The target was a DUF3303 domain-containing protein from an Acidimicrobiia bacterium.

Target sequence: MTWNTALVFHYGLPVPGREAKAMEAFADAQMLYGKFAADGMCAEPETFHHLFGGGMMIIRAESLEKLFAMLEKEESKRLIDLCTFAVHDFEFTFMQTGELLMEDMGLYATVGAELGYL

Starting antibody Fv, with heavy (HC) and light (LC) chains each numbered sequentially: VH: EVQLVQSGAEVKKPGASVKVSCKASGFTSIGYPMHWVRQRPGQGLEWIGWINMFTGATMFDPKFQGKARITVDASISTAYLELSRLRSDDTAVYYCSRKSLQYWGQGTLVTVSS VL: AVVMTQTPLSLPVTLGQPASISCKSSQSLLSSVGKNFLNWFQQRPGQSPKRLIYLNTNRDSGVPDRFSGSGSGTDFTLKISRVEAEDLGVYYCWQNVYQEGTFGQGTKLEIK

Computed backbone of the complex, before any changes:
């Protein structure tokens, strides 16, 4: 099974004083998208943290339609609001990988510079 | 790449309302905050608030709470700033902006005069 | 709310000379990882503002290296190592530490 489409949640540093809320948001995201993966809607979530703050969670699925179906659920919308409150620079993007690889290296460089990682 | 295009200038009477639009195009990210910023004639920049372009959640500077309302139509990637009970000191250029104010719209002049 | 205070409000300069603008915040803008949520903007007459510096020290793409940000916590400085005619305009600091942003009053950079 080849899942060539990804939803990428990007997040910056926790808002000072909201670190506990940021950790709750992260745990909620792992649980929610882990459940979606168990239901066969996506692959298991993959999380990458910058050593000095921020990171990304990657959700791979077979189509953009599947990714939007998960995002439109009320649980996802509540999670997005919690993330927006608890961390700086929260956003999400869609990407492709595998044989249909897009030339997205410019976007990775831009997001990295925006988060202060590069 | 990202272009923020705002609606045209508005002339209003005191007590009226106005709704300014900001359409984002060429964007690659979703679920981000769109900011609104005011600049009154001959004065500095004033941050109004932001809206999450996917969920519609908002945050405001306290002095604009109850004065400003920010909404979004996610299907056309457009945010709206609505100002109510306009006074002459609401005359200003209103900007939309995104990515921690990296990208800016062209501004919309709202003139309130009797 | 976090109050941002810029000094000076007007800064006369001689082209080719350095310039320095101060910004003080009523609360610390420092994160636990040593980054400060402080940004600098330039506004030329009749134009939208342009961001120069984010997280206190990072220049945006296309911003000349004669612009630099320094400081930490509550005290910040924007420096222009050699002022050029195109640098004339108004400069603003902006904090977004709690995502409720506030601007300083602005500093007008003008020919002496």
């Amino acid at each position: 099974m080849t899942w060539n489409t990804a939803l990428v949640f990007h997040y910056g540093l926790p808002v000072p004083g909201r670190e506990a809320k940021a950790m709750e948001a992260f745990a909620d995201a792992q649980m929610l998208y882990g459940k979606f993966a168990a239901d066969g809607m996506c692959a298991e979530p993959e999380t990458f943290h910058h050593l000095f703050g921020g990171g990304m969670m990657i959700i791979r699925a077979e189509s953009l339609e599947k990714l939007f179906a998960m995002l439109e659920k009320e649980e996802s919308k509540r999670l997005i609001d919690l993330c927006t409150f608890a961390v700086h620079d929260f956003e999400f993007t869609f990407m492709q990988t595998g044989e249909l690889l897009m030339e997205d290296m410019g976007l990775y460089a831009t997001v990295g510079a925006e988060l202060g990682y590069l | 790449e990202v272009q923020l295009v705002q609606s045209g200038a508005e002339v209003k009477k005191p007590g009226a309302s106005v709704k300014v639009s900001c359409k984002a195009s060429g964007f690659t990210s979703i679920g981000y905050p769109m900011h609104w910023v005011r600049q009154r004639p001959g004065q500095g920049l004033e941050w109004i608030g932001w809206i999450n372009m996917f969920t519609g959640a908002t945050m405001f500077d306290p002095k604009f709470q109850g004065k400003a309302r920010i909404t979004v139509d996610a299907s056309i990637s457009t945010a709206y700033l609505e100002l109510s009970r306009l006074r002459s000191d609401d005359t200003a250029v209103y900007y939309c902006s995104r990515k921690s104010l990296q990208y800016w719209g062209q501004g919309t002049l709202v003139t309130v005069s009797s | 709310a976090v109050v941002m205070t810029q000094t000076p409000l007007s800064l006369p300069v001689t082209l080719g000379q350095p310039a320095s603008i101060s910004c003080k915040s009523s609360q610390s803008l420092l994160s636990s990882v040593g980054k400060n949520f402080l940004n600098w903007f330039q506004q030329r007459p009749g134009q939208s503002p342009k961001r120069l510096i984010y997280l206190n020290t990072n220049r945006d793409s296309g911003v000349p290296d004669r612009f630099s940000g320094s400081g930490s916590g509550t005290d910040f400085t924007l420096k222009i190592s050699r002022v050029e005619a195109e640098d004339l305009g108004v400069y603003y600091c902006w904090q977004n530490v709690y995502q409720e942003g506030t601007f300083g009053q602005g500093t007008k950079l003008e020919i002496k």

All structures and binding effects described here were computed, not measured.

LC Y98H, in CDR-L3, was evaluated first, and the predicted effect on binding was neutral. The tyrosine had packed on target P16, whereas histidine hydrogen-bonded to its backbone. LC E100 gained a salt bridge to target R18 and LC V33 lost target F52. The starting design remained the current lead.

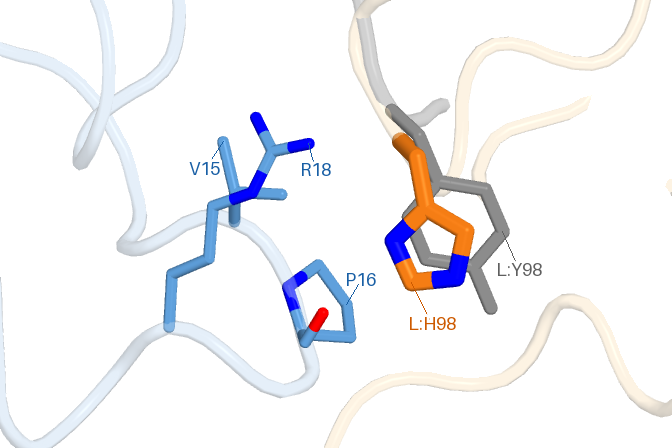
LC Y98H near target V15, P16 and R18, with the old side chain gray, the new one orange and target residues blue. Here and below, any dashes link polar atoms that lie close in one sampled model; the text follows the consensus of the predictions, so the two can differ.

With LC S31W, predicted binding was essentially unaffected. The CDR-L1 serine had only grazed target L13, while tryptophan lay across L13, P14, P16 and E19. However, LC F37 lost target L13 and HC S100 lost its hydrogen bond to target D89, which may have offset the added packing.

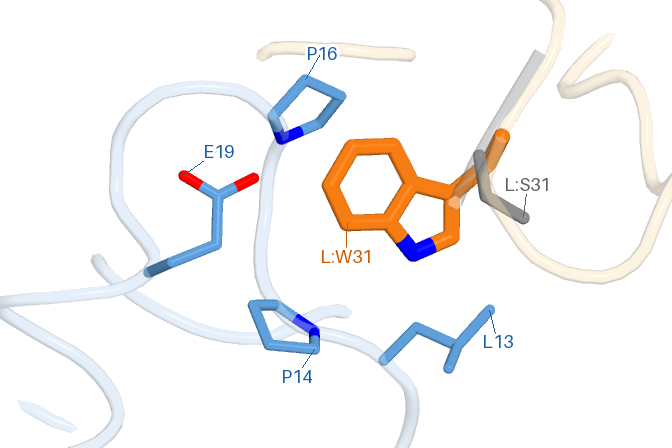
LC S31W with target L13, P14, P16 and E19.

Combining HC N52L with LC S31W/N96K sharply reduced predicted binding. HC N52 had hydrogen-bonded to target T84, and LC N96 had made a backbone hydrogen bond to target H88. The mutant could not be placed reliably. Since the tryptophan was tolerated alone, suspicion fell on the other two changes.

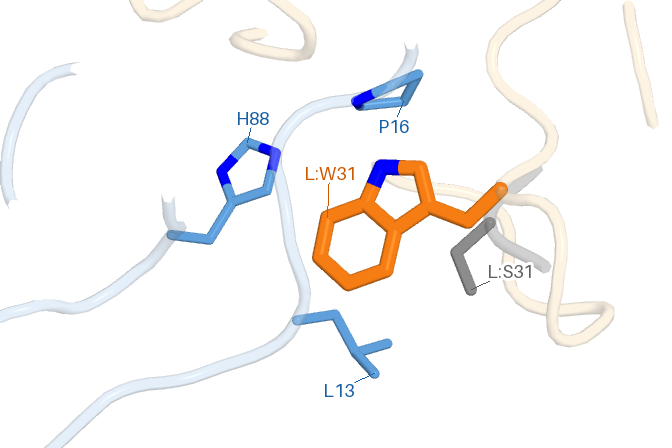
LC S31W with target L13, P16 and H88.

Swapped into the current lead, HC P33A did not appreciably alter predicted binding. This CDR-H1 proline only brushed target F90 and alanine made no steady contact, so there was apparently little to lose.

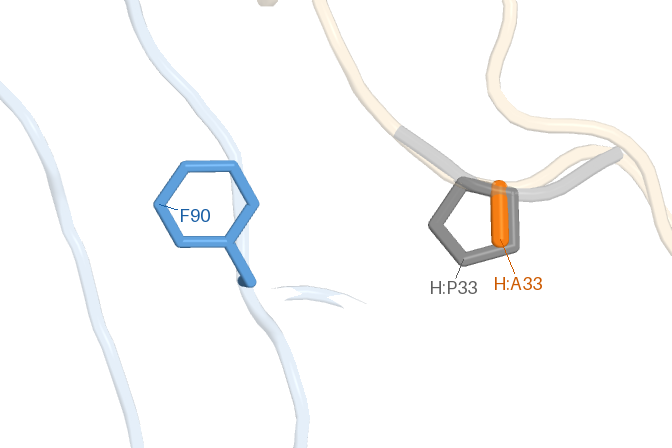
HC P33A near target F90.

For HC S29T/W50Q with LC N96F, the prediction was strongly unfavorable. The original residues had contacted target E91, T84 and H88, respectively, and the mutant gave no dependable complex. This was another failure involving LC N96, though neither isolated that position.

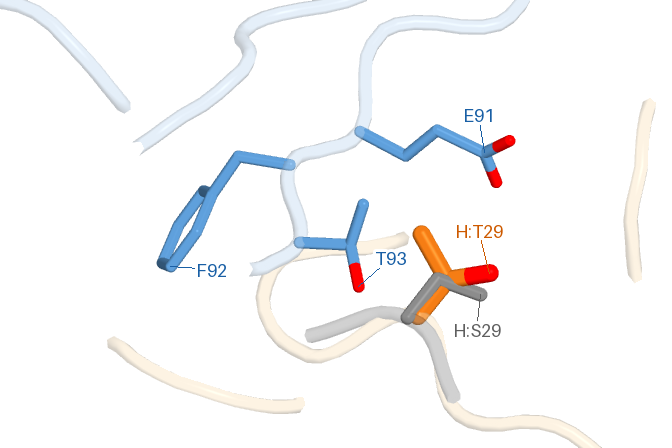
HC S29T with target E91, F92 and T93.

As for LC Y98W, predicted binding stayed about level. Tryptophan traded packing on target P16 for a hydrogen bond to its backbone and rested on V15 and R18, while LC V33 again lost target F52. The position seemed indifferent to ring size.

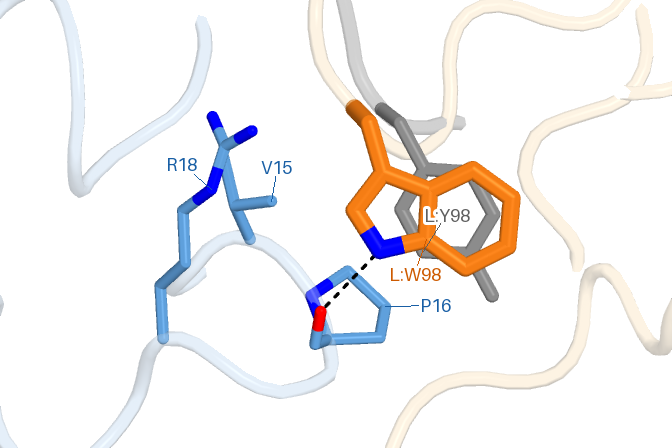
LC Y98W with target V15, P16 and R18.

What LC F37N did to predicted binding was reduce it drastically. The CDR-L1 phenylalanine had packed on target L13 and H88, and with asparagine no convincing binding mode emerged. A small amide probably could not replace a hydrophobic ring spanning the two target loops.

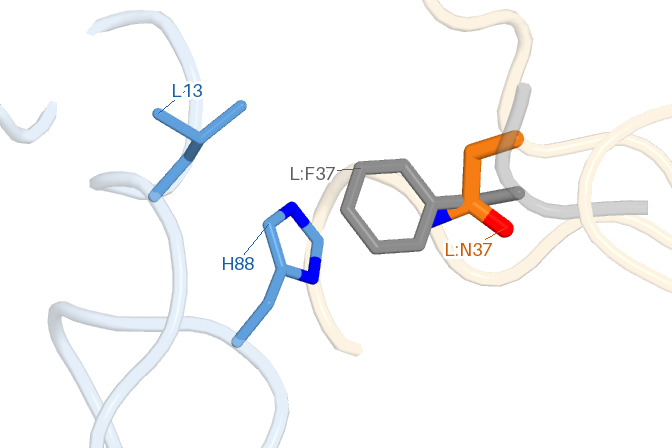
LC F37N with target L13 and H88.

Introduced into CDR-H2, HC F54Y boosted predicted binding and became the current lead. Phenylalanine had packed on target L71, K77, I80 and F92, while tyrosine kept only I80 and F92. These contacts did not explain the gain.

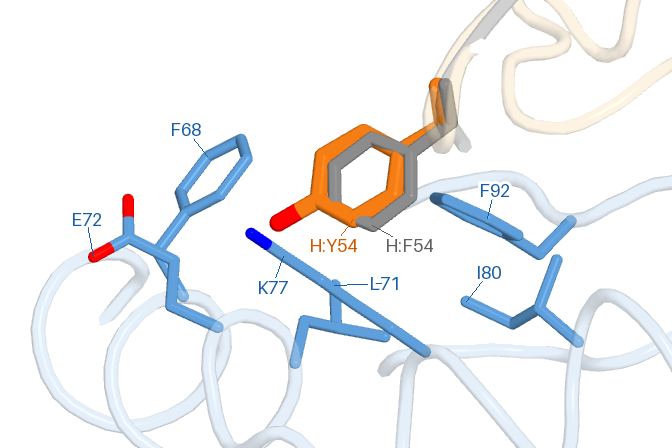
HC F54Y among target F68, L71, E72, K77, I80 and F92.

HC G31P was evaluated next, and the prediction was unfavorable. Glycine had sat lightly against target F90, E91 and F92, whereas proline made no steady contact. HC Y32 gained target D89 and HC Y54 bonded to the backbone of target L71, but HC M59 lost target F85. Proline is rigid and lacks an amide hydrogen, so it probably suited a loop beside a target strand poorly.

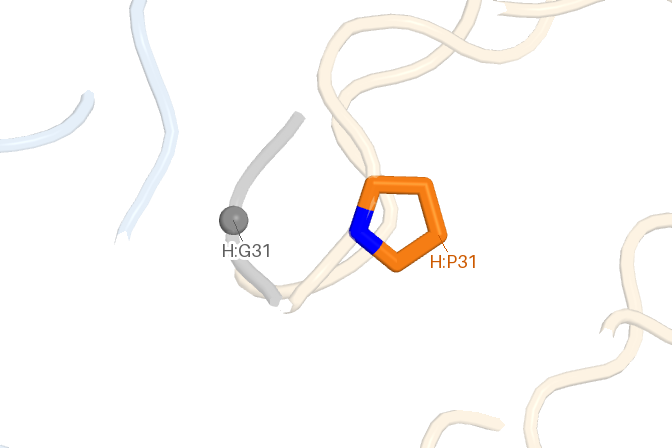
HC G31P, with the old binder laid onto the new pose and no target residue close enough to draw.

In the case of HC Y54A, predicted binding barely moved. Alanine gave up target I80 but still touched F92. The ring thus appeared dispensable here, despite the earlier gain, but the current lead kept its tyrosine.

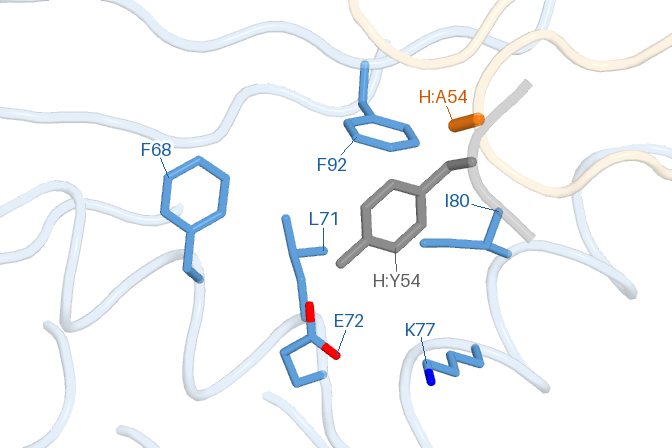
HC Y54A among target F68, L71, E72, K77, I80 and F92.

Relative to the current lead, HC A57P improved predicted binding and was carried forward. Alanine had scarcely reached target D81, while proline packed on both D81 and F85. Its ring likely filled space against the target helix and may also have stiffened CDR-H2.

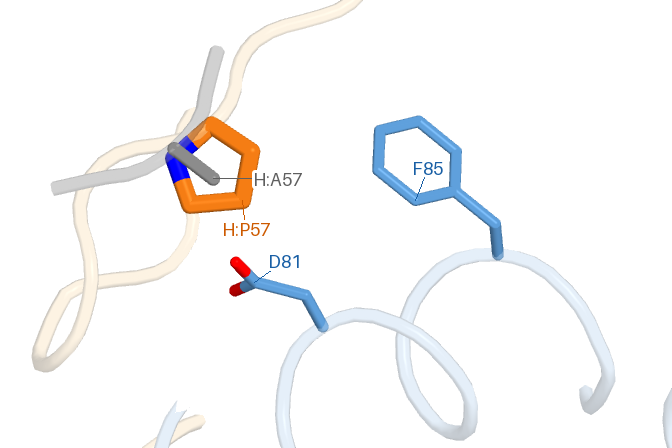
HC A57P with target D81 and F85.

Added to that design, HC N52M boosted predicted binding and gave the next lead. Asparagine's hydrogen bond to target T84 gave way to packing on T84 and F90, suggesting that a flexible, nonpolar chain suited this spot. HC Y54 lost target I80 and HC P57 lost target D81, but the binder engaged the target strand more fully. HC I30 reached T93, HC G31 formed a backbone-to-backbone hydrogen bond with F92, and HC K99 made a salt bridge to E91.

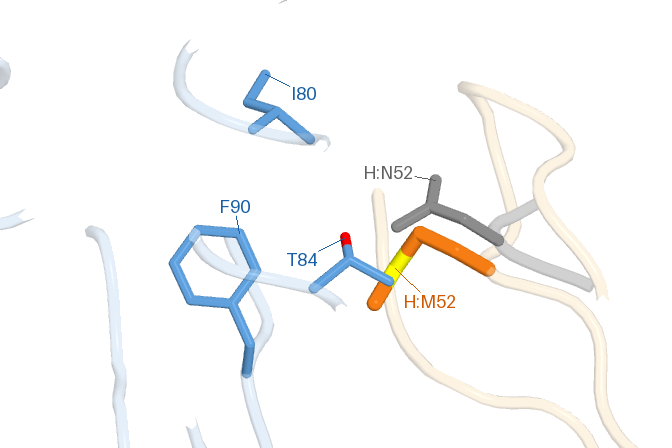
HC N52M with target I80, T84 and F90.

The prediction for HC I30K/M52Q with LC F37Q was unfavorable. HC K30 kept the backbone bond to target F92 and the packing on F92 and F94, but lost T93. HC Q52 hydrogen-bonded to target T84 and packed on I80, but left F90. LC Q37 held target H88 without L13 or P16. The new HC G31 and HC K99 interactions also vanished. All three changes made hydrophobic side chains polar, a plausible cause, though none could be blamed individually.

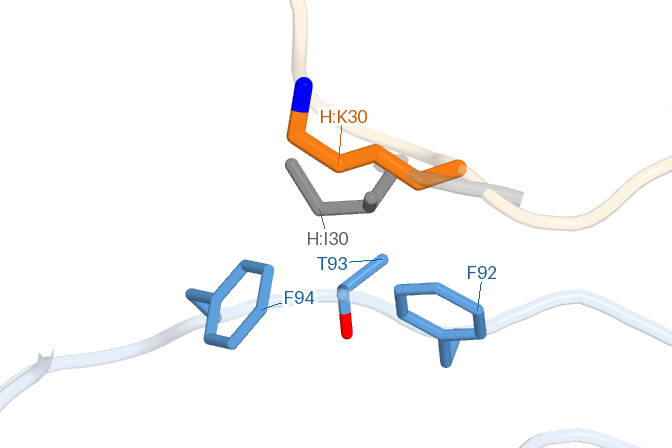
HC I30K with target F92, T93 and F94.

With HC Y32F/P33I and LC Y98Q together, predicted binding improved, and all three entered the current lead. HC F32 packed on target E91 as tyrosine had, HC I33 only skimmed target T84 and F90, and LC Q98 replaced packing on target P16 with a hydrogen bond to its backbone. HC M52 shifted from target F90 to F92, HC Y54 and P57 regained target I80 and D81, and the HC K99 salt bridge was lost. The benefit may have come from this resettling of CDR-H2, but no single change could be credited.

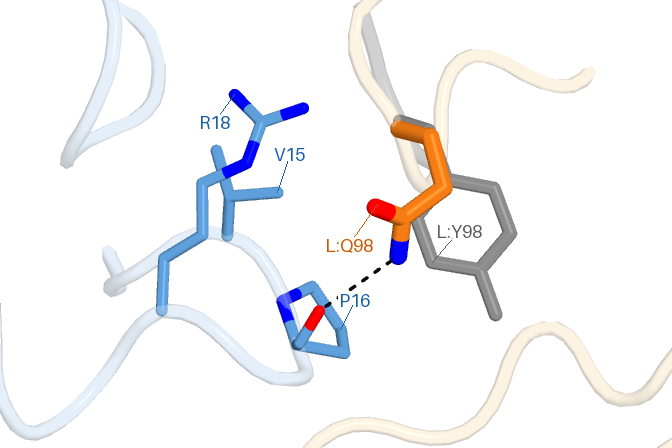
LC Y98Q with target V15, P16 and R18.

The effect of HC F32R on predicted binding was a steep reduction. Arginine still packed on target E91 and added a salt bridge to it, but HC R98 lost its own bridge to that glutamate. HC I30 also lost target T93 and picked up F68. The new charge seemed merely to displace an existing partner while disturbing CDR-H1.

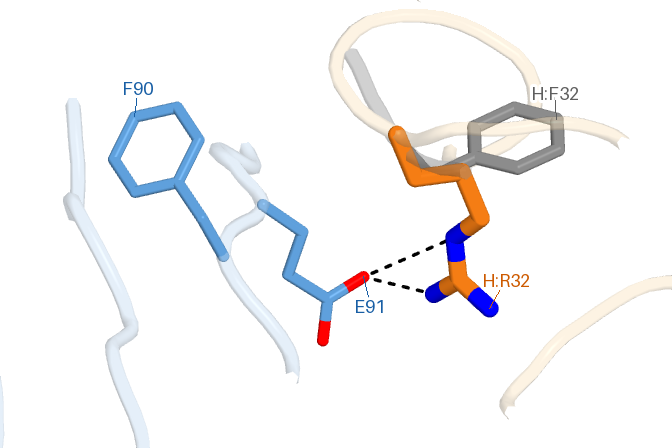
HC F32R with target F90 and E91.

Placed in the current lead, HC T28V/G31S with LC F37V severely impaired predicted binding, leaving no trustworthy complex. HC T28 had been marginal at target T93, but HC G31 had bonded to the backbone of target F92, and LC F37 had packed on target L13, P16 and H88. Both latter positions had already proved sensitive, so either could have been responsible.

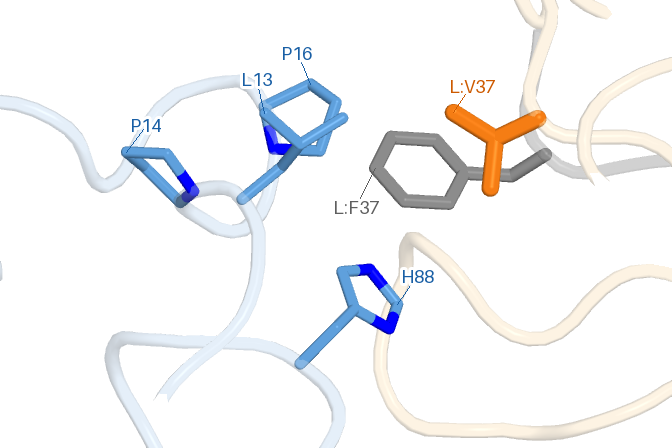
LC F37V, laid onto the earlier design's pose, with target L13, P14, P16 and H88.

HC F32Q was evaluated, and the prediction was unfavorable. Glutamine made only glancing contact with target F90 and E91. HC K99 regained its salt bridge to E91, but HC R98 lost its own and HC S29 stopped packing there. Taken with the arginine result, this suggested that an aromatic ring helped organize the binder around that glutamate.

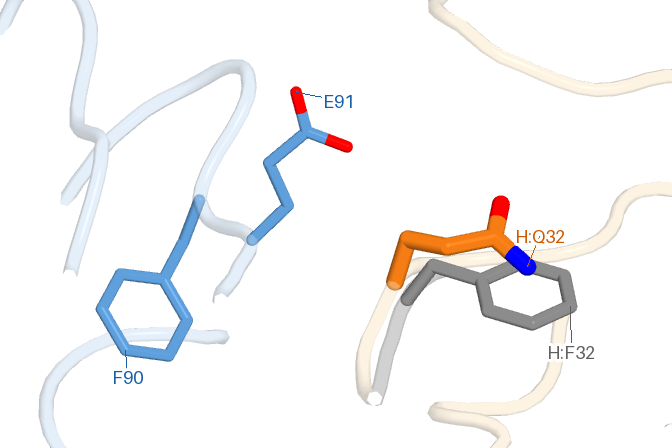
HC F32Q with target F90 and E91.

The best design carried HC Y32F/P33I/N52M/F54Y/A57P and LC Y98Q. It was predicted to bind far better than the starting antibody, with a confidently modelled interface.

Final sequence: VH: EVQLVQSGAEVKKPGASVKVSCKASGFTSIGFIMHWVRQRPGQGLEWIGWIMMYTGPTMFDPKFQGKARITVDASISTAYLELSRLRSDDTAVYYCSRKSLQYWGQGTLVTVSS VL: AVVMTQTPLSLPVTLGQPASISCKSSQSLLSSVGKNFLNWFQQRPGQSPKRLIYLNTNRDSGVPDRFSGSGSGTDFTLKISRVEAEDLGVYYCWQNVQQEGTFGQGTKLEIK

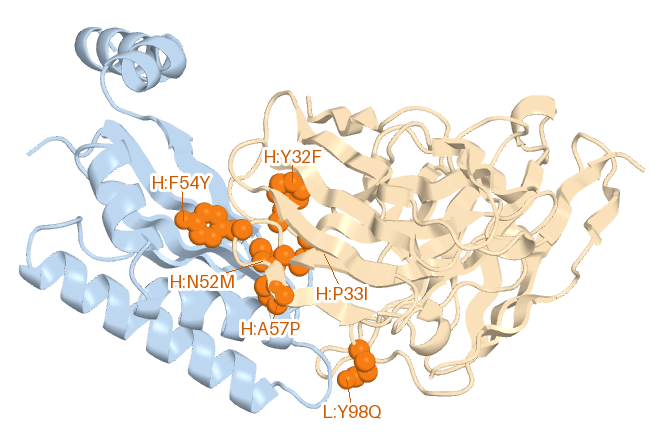
The final complex, with the target pale blue, the binder pale orange and side chains that differ from the start as orange spheres.

Overall, the predictions favored a binder that gripped three parts of this target. Along the strand from target E91 to F94, they favored backbone pairing with F92 through HC I30 and G31, with an aromatic at HC 32 and with HC S29 and R98 engaging E91. On the helical face around target I80, D81, T84 and F85, they favored nonpolar packing from methionine at HC 52 and proline at HC 57, alongside HC W50, M59 and a hydrogen-bonding T55. Tyrosine was preferred to phenylalanine at HC 54, although alanine was tolerated. At the loops bearing target L13, P16 and H88, they favored phenylalanine at LC 37, with LC V97 and Q99 bonding to the target nearby, while LC 31 and 98 were permissive.

The predictions argued against replacing LC F37, putting proline at HC 31, or swapping the HC 32 ring for arginine or glutamine, and more tentatively against changing LC N96. Extra contacts, even a salt bridge, brought no predicted benefit when they came at the expense of existing ones.